Biochemist: How does a nanobody grip a surface where exposed hydrophobic side chains lie among charged and polar ones? That is the problem posed by this site on an aspartyl protease from unclassified Candidatus Kentron.

The target sequence: MGMFKKSVTVSNLFHMDKRFQADFWVDTGALYSFIPEDFLEEIHVEPTGKRNLILADGRTDTRLFGACNFEIDGFEEAVPCPIIFAPKASLFLLGATALENFGVGVDPISRDLKPILAVMGGFLASSGKAN

The starting nanobody: QVQLQESGGGLVQAGGSLRLSCAVSGISVSYLDVYWYRQAPGKQRELVAIIFKDGNIAYADSAKGRFTISRDNTKNTVYLQMDNLKPEDTAVYYCNARKGGVSYWGQGTQVTVSS

Folding the sequences together gives this model.
Amino acid sequence: MGMFKKSVTVSNLFHMDKRFQADFWVDTGALYSFIPEDFLEEIHVEPTGKRNLILADGRTDTRLFGACNFEIDGFEEAVPCPIIFAPKASLFLLGATALENFGVGVDPISRDLKPILAVMGGFLASSGKAN
Amino acid sequence: QVQLQESGGGLVQAGGSLRLSCAVSGISVSYLDVYWYRQAPGKQRELVAIIFKDGNIAYADSAKGRFTISRDNTKNTVYLQMDNLKPEDTAVYYCNARKGGVSYWGQGTQVTVSS
């Protein structure tokens, strides 16, 4: 398992003052992040489409889809990320697309998120950043 | 080296149309989330529209119904079609793209809508 949580501030893409903070389970097995729909409604996030999801038992579920700004604790940028409108009382999941958008990966030893550029050490990936 | 080049700005009468282009070099545009921002004199930069790499699209309320973002993978270009332009749309429009935590910006293109 090795799951851990990160504090995330979620805001409306177009109205940054419409926001909430929650602890998200980091789940690299989820392509998209999941947010309970009532929290999205409260900050006036409008769906932009739908996605068919394949559940663990092989069934499909169709959920509303949209996007929010994410601010992950420990990282300064607000980054637009795709999200799934999850049923009320669902877990908050931080999915692979959000991690990619932040340029971070999971460090299983510290159970925390780390910049991929710092982990990779690749010259091209880091040349011209944080000098 | 990833570079973004905006074009298509100019002076237009209210009610008119313009199409902005964001030409991408150095990477296929299909790998990018691409954003259109604008900044009017004396105002904060604001997000206008997004096209995500998976094709999902979102618009600001001020843009809905008048602006259309699209992507042409063959020309490696993202467009912002702006119809029924209003004086309040006057701003410098910036193309921004993001991949893997790295953000790339174009130089901006001026749109001026006269009343």
């Amino acid at each position: 398992m090795g799951m851990f949580k990160k504090s995330v501030t979620v805001s409306n893409l177009f109205h940054m003052d419409k926001r909430f903070q929650a602890d998200f389970w980091v789940d690299t097995g989820a392509l998209y992040s999941f947010i309970p729909e009532d929290f999205l409604e409260e900050i006036h996030v409008e769906p932009t489409g739908k996605r068919n999801l394949i559940l663990a038992d092989g069934r499909t579920d169709t959920r509303l889809f949209g996007a929010c700004n994410f601010e992950i604790d420990g990282f300064e940028e607000a980054v637009p990320c795709p999200i799934i409108f999850a049923p009320k009382a669902s877990l908050f999941l931080l999915g692979a697309t959000a991690l990619e958008n932040f340029g971070v990966g999971v460090d299983p030893i510290s159970r925390d998120l780390k910049p991929i550029l710092a982990v990779m050490g690749g010259f091209l990936a880091s040349s011209g950043k944080a000098n | 080296q990833v570079q973004l080049q905006e074009s298509g700005g100019g002076l237009v009468q209210a009610g008119g149309s313009l199409r902005l282009s964001c030409a991408v070099s150095g990477i296929s545009v299909s790998y990018l989330d691409v954003y259109w921002y604008r900044q009017a004199p004396g105002k904060q930069r604001e997000l206008v529209a997004i096209i995500f790499k998976d094709g999902n699209i979102a618009y600001a309320d001020s843009a809905k119904g008048r602006f259309t973002i699209s992507r042409d993978n063959t020309k490696n270009t993202v467009y912002l079609q702006m119809d029924n332009l209003k004086p309040e749309d006057t701003a410098v429009y910036y193309c921004n793209a993001r991949k893997g935590g790295v953000s790339y910006w174009g130089q901006g293109t001026q749109v001026t809508v006269s009343s």

Structural biologist: Every structure and binding verdict here is a prediction, not a measurement. Numbering runs sequentially along each chain, without an antibody scheme. Each round mutates the binder and is judged against the reference, the best design so far.

Biochemist: The first round combines Y35->F in CDR1 and F52->L in CDR2. Both original rings rest on the target's P80, and F52 also meets its A67. What is the expected affinity change?

Structural biologist: An increase, making this the reference. F35 stays on P80, while L52 only grazes A67. The pose shifts: the binder's K53 gains a hydrogen bond to the target's N101, and its D54 trades a salt bridge with the target's R51 for a backbone hydrogen bond. The new seating may help, but neither mutation can be credited alone.

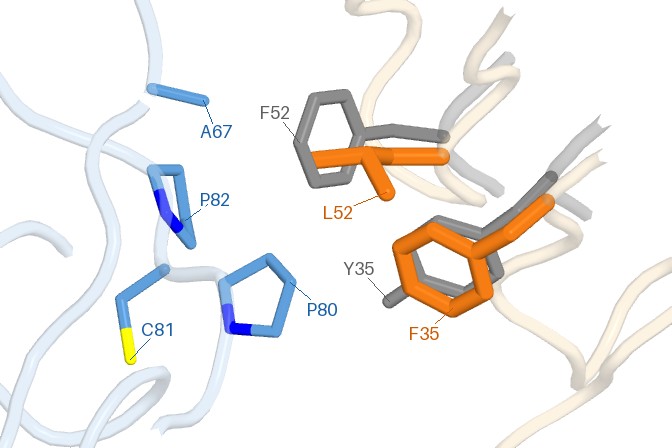
Y35->F and F52->L near the target's A67, P80 and P82, with old side chains gray, new ones orange and target residues blue. Each close-up shows one of several predicted models, with close polar atoms joined by dashes; the discussion ignores those that don't recur across predictions.

Biochemist: Y59 in CDR2 just brushes the target's F14. What's the binding outcome of Y59->F?

Structural biologist: No meaningful shift is predicted, so the reference stands. F59 is equally peripheral, suggesting the hydroxyl contributes little, though the binder's I50 slips off the target's L13 and F14.

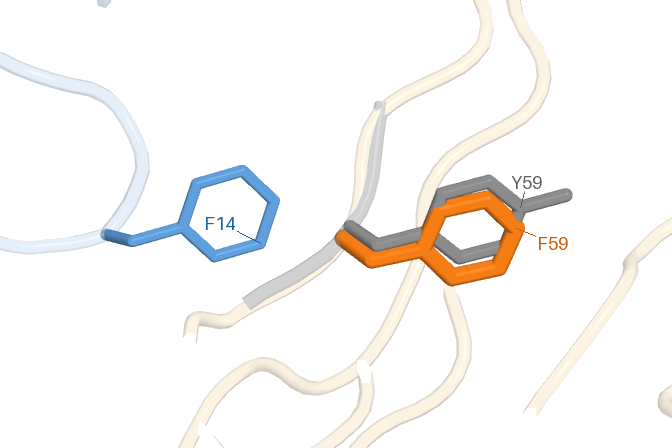
Y59->F beside the target's F14.

Biochemist: N56 in CDR2 hydrogen-bonds to the target's T48 and G66 backbone, and lies against F65, G66 and A67. What happens to binding with N56->Q?

Structural biologist: It likely goes up, and Q56 joins the reference. Both hydrogen bonds survive, and the side chain now packs against T48 instead of A67. The extra methylene may let the amide sit more comfortably while burying more surface.

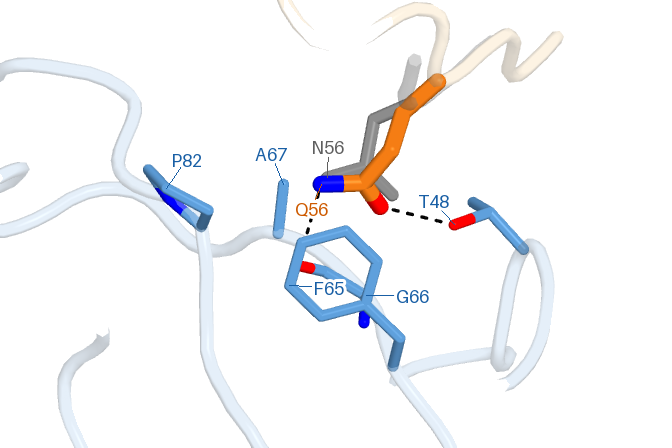
N56->Q with the target's T48, F65, G66 and A67.

Biochemist: In CDR2, L52 grazes the target's A67 and D54 leans on its F65. Do L52->V and D54->S together weaken the interaction?

Structural biologist: Yes, severely in the prediction, so both are dropped. No reliable pose emerges, leaving no contacts to interpret. Shortening both side chains might deprive the loop of support, but either could be responsible.

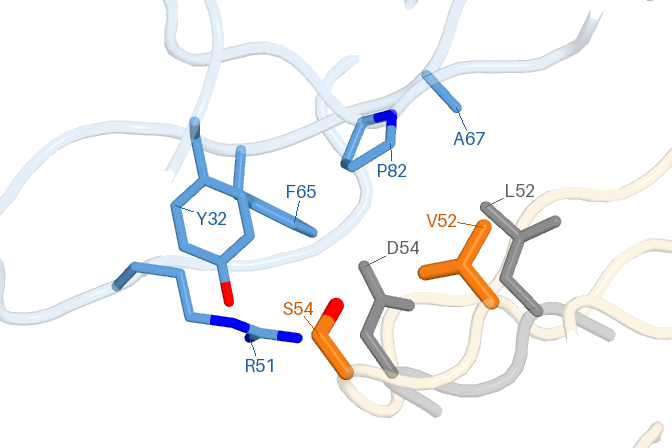
L52->V and D54->S with the target's R51, F65, A67 and P82.

Biochemist: What happens to affinity when D54->Y alone replaces that aspartate against the target's F65?

Structural biologist: Predicted affinity falls sharply, and D54 stays. The tyrosine reaches the target's P82 and T97 and hydrogen-bonds to E100, but the binder's Q56 loses its hold on T48. The bulky ring seems to win contacts by displacing its neighbours.

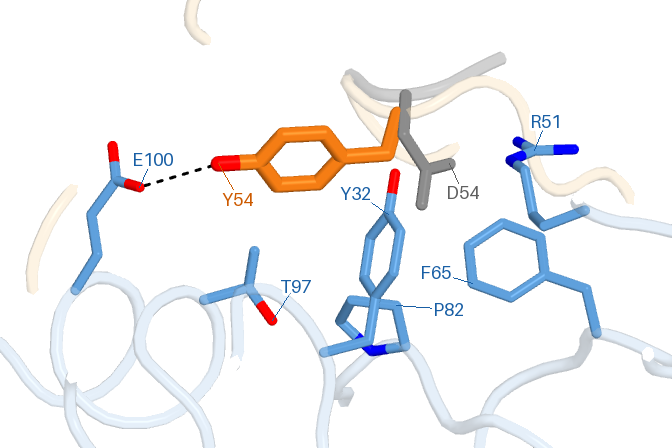
D54->Y among the target's F65, P82, T97 and E100.

Biochemist: Q56 bonds to the target's T48 and G66 and rests on F65. What affinity change is expected for Q56->M?

Structural biologist: A decrease, so we keep glutamine. Methionine packs against T48, F65 and A67 but makes neither hydrogen bond. Since the two are similar in length, the amide is probably what is missed.

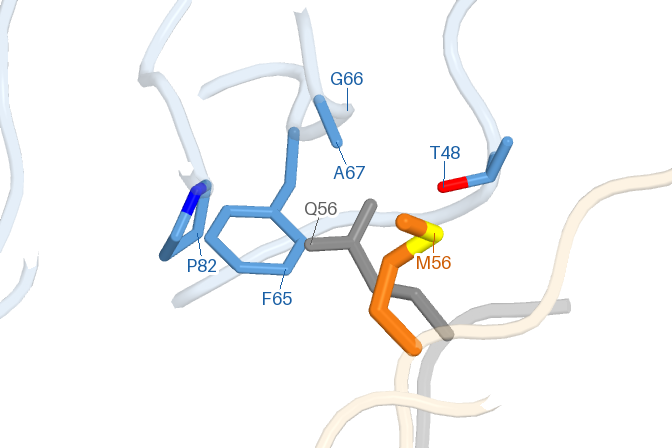
Q56->M with the target's T48, F65, G66 and A67.

Biochemist: Back to D54, on the target's F65. What's the outcome of D54->E?

Structural biologist: A predicted reduction, leaving the reference unchanged. Glutamate keeps F65, adds packing on the target's Y32 and P82, and makes a backbone hydrogen bond to R51. Those contacts don't explain the loss; with the charge preserved, the longer side chain may simply fit less well.

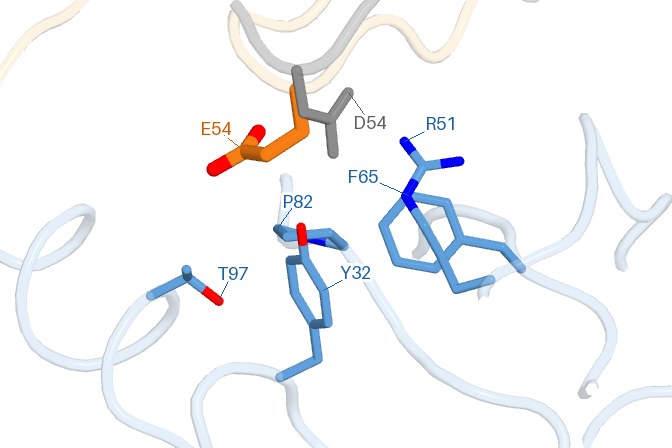
D54->E among the target's Y32, R51, F65 and P82.

Biochemist: What happens to binding with Y59->H, where tyrosine skims the target's F14?

Structural biologist: It likely stays put, and Y59 remains. Histidine also skims F14. This position appears too marginal for the choice of ring to matter.

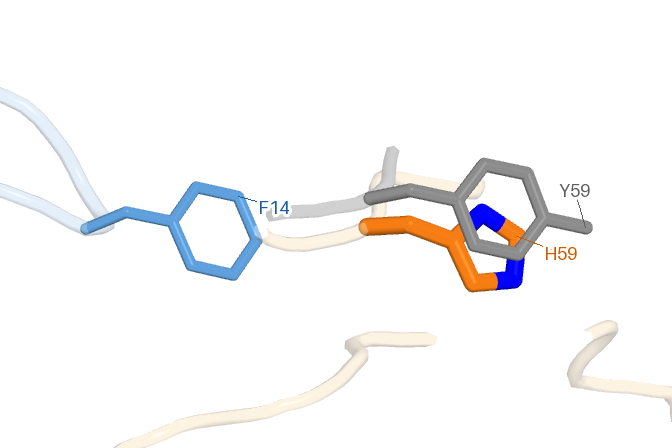
Y59->H beside the target's F14.

Biochemist: D33 in CDR1 makes only glancing contact with the target's P80 and N101. Does D33->E weaken the interaction?

Structural biologist: Yes, the model says it does, so it is set aside. E33 is just as loosely engaged, but the binder's K53 swaps its hydrogen bond to N101 for a salt bridge with the target's E100. That may be a poor trade, since exposed salt bridges often yield little.

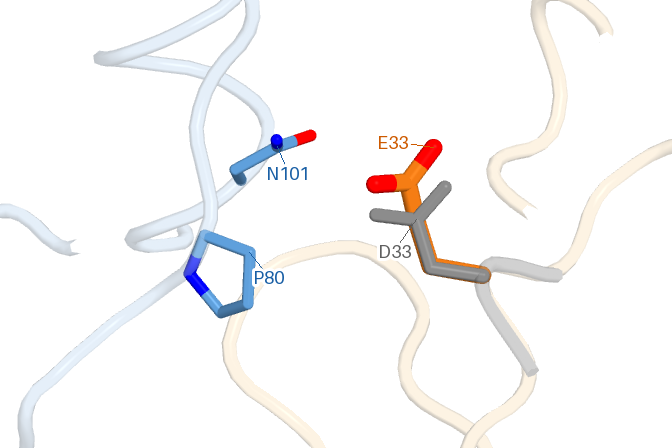
D33->E near the target's P80 and N101.

Biochemist: What happens to affinity when D54->Q changes the residue resting on the target's F65?

Structural biologist: Computed affinity falls steeply, and aspartate is retained. Q54 makes a backbone hydrogen bond to the target's R51 but leaves F65, and the binder's Q56 loses its bonds to T48 and G66. Glutamate cost less, so both shortness and negative charge may matter here, perhaps because R51 is nearby.

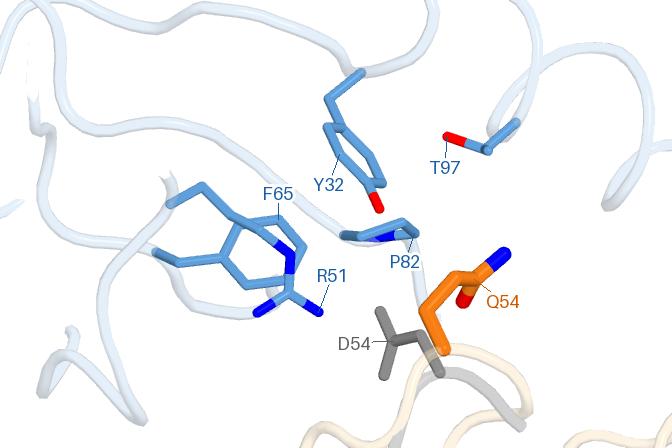
D54->Q with the target's Y32, R51, F65 and P82.

Biochemist: Now D33->Y with Q56->L. D33 brushes the target's P80 and N101, while Q56 bonds to its T48 and G66. What is the expected change?

Structural biologist: A decrease, and neither is kept. Y33 packs on the target's P82 and hydrogen-bonds to N101, while the binder's K53 again moves from N101 to E100. L56 lies on F65, G66 and A67 without hydrogen bonds. Both changes echo earlier losses, but we can't apportion the blame.

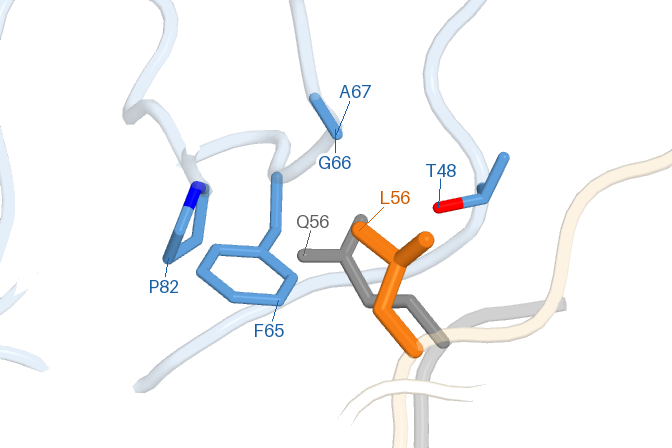
Q56->L with the target's T48, F65, G66 and A67.

Biochemist: L52 has only that light touch on the target's A67. What's the outcome of L52->Q?

Structural biologist: A large predicted reduction, so leucine stays. Q52 hovers by the target's A67, P80 and P82. The binder's I50 leaves L13 and F14, and its D54 leaves F65 for a salt bridge with R51. An amide probably suits this nonpolar patch poorly and unsettles the loop.

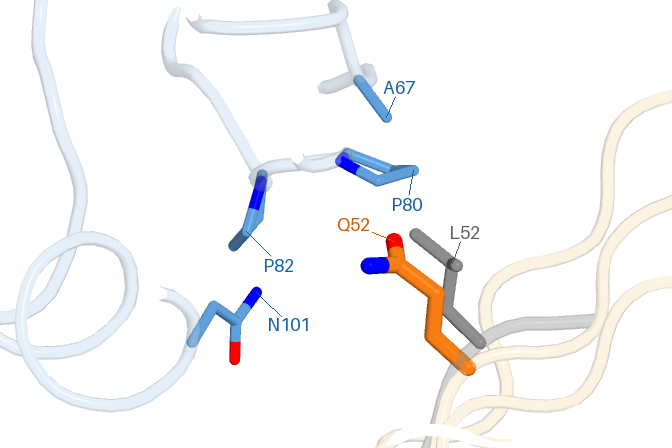
L52->Q near the target's A67, P80 and P82.

Biochemist: And what happens to binding if L52->Y replaces the same leucine beside the target's A67?

Structural biologist: It likely goes down a long way, and the reference holds. The complex has no dependable pose, so contacts offer no explanation. Phenylalanine occupied this position at the start, which makes the hydroxyl a suspect.

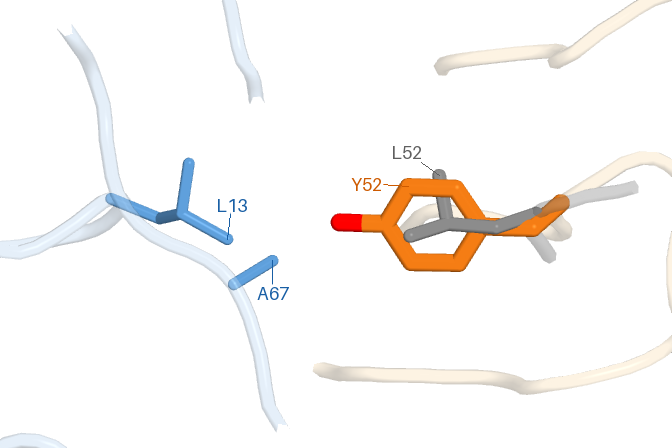
L52->Y with the target's L13 and A67.

Biochemist: F35 in CDR1 sits against the target's P80. Does F35->G weaken the interaction?

Structural biologist: No, the modelled interaction tightens, and G35 enters the reference. Glycine makes no lasting target contact. Instead, the binder's I50 moves from L13 and F14 onto P80, and its framework L47 picks up L13. Removing the ring plausibly lets these neighbours settle better, even though the binder's R98 loses a hydrogen bond to the target's N101 backbone.

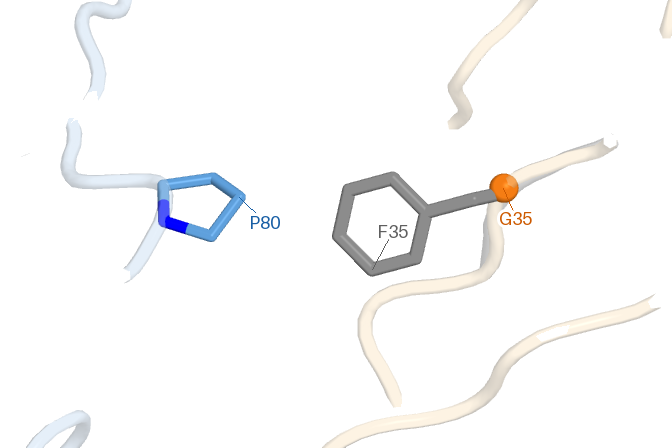
F35->G beside the target's P80.

Biochemist: L52 now grazes the target's A67 and P80. What happens to affinity with L52->F?

Structural biologist: Predicted affinity holds steady, so L52 is retained. The ring packs on the target's A67, P80, C81 and P82, and the binder's D54 gains a hydrogen bond to Y32, with no net benefit. With G35 present, either hydrophobic side chain seems adequate.

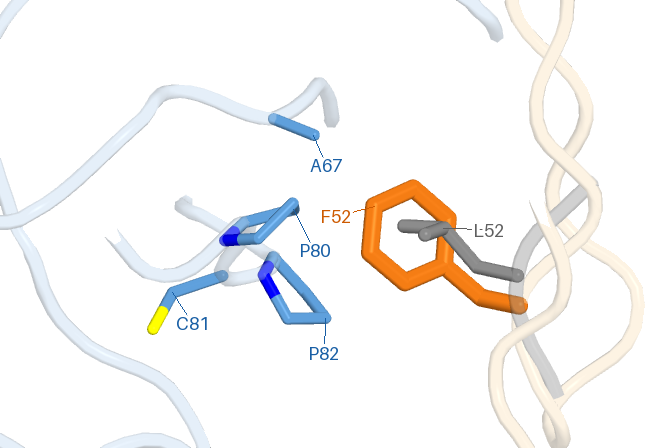
L52->F against the target's A67, P80, C81 and P82.

Biochemist: Which design comes out best overall?

Structural biologist: The one carrying Y35->G, F52->L and N56->Q. It is predicted to bind far better than the start, with a confidently modelled interface.

Its sequence: QVQLQESGGGLVQAGGSLRLSCAVSGISVSYLDVGWYRQAPGKQRELVAIILKDGQIAYADSAKGRFTISRDNTKNTVYLQMDNLKPEDTAVYYCNARKGGVSYWGQGTQVTVSS

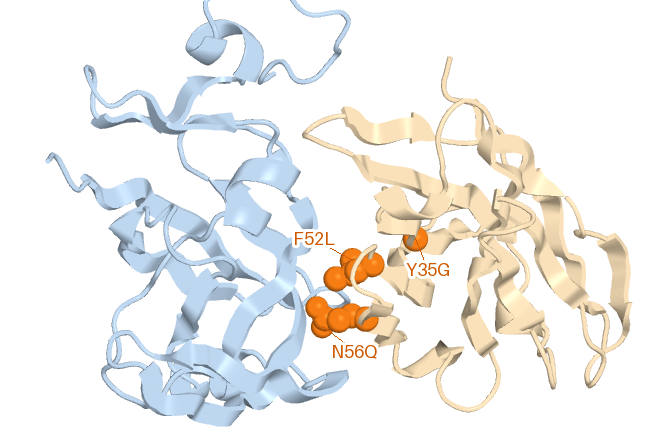
The final complex, with the target pale blue, the binder pale orange and side chains that differ from the start as orange spheres.

Biochemist: So what does this target want from a binder?

Structural biologist: The predictions favor hydrophobic cover, with the binder's L47, A58 and A60 on the target's F14, L47 also on L13, and I50 on P80. Around that, the binder's K53 hydrogen-bonds to the target's N101, and its K64 and R98 pair with the target's E46 and E77, although none of these binder positions is tested by mutation.

Among those tested, the predictions favor glutamine at 56 for bonding to the target's T48 and G66, a short aspartate at 54 beside F65, leucine or phenylalanine at 52, and glycine over phenylalanine at 35. Aspartate is preferable to glutamate at 33, while 59 accepts each ring tried. They argue against polar groups at 52, longer side chains at 54 and giving up the amide at 56, even when a replacement touches more of the target.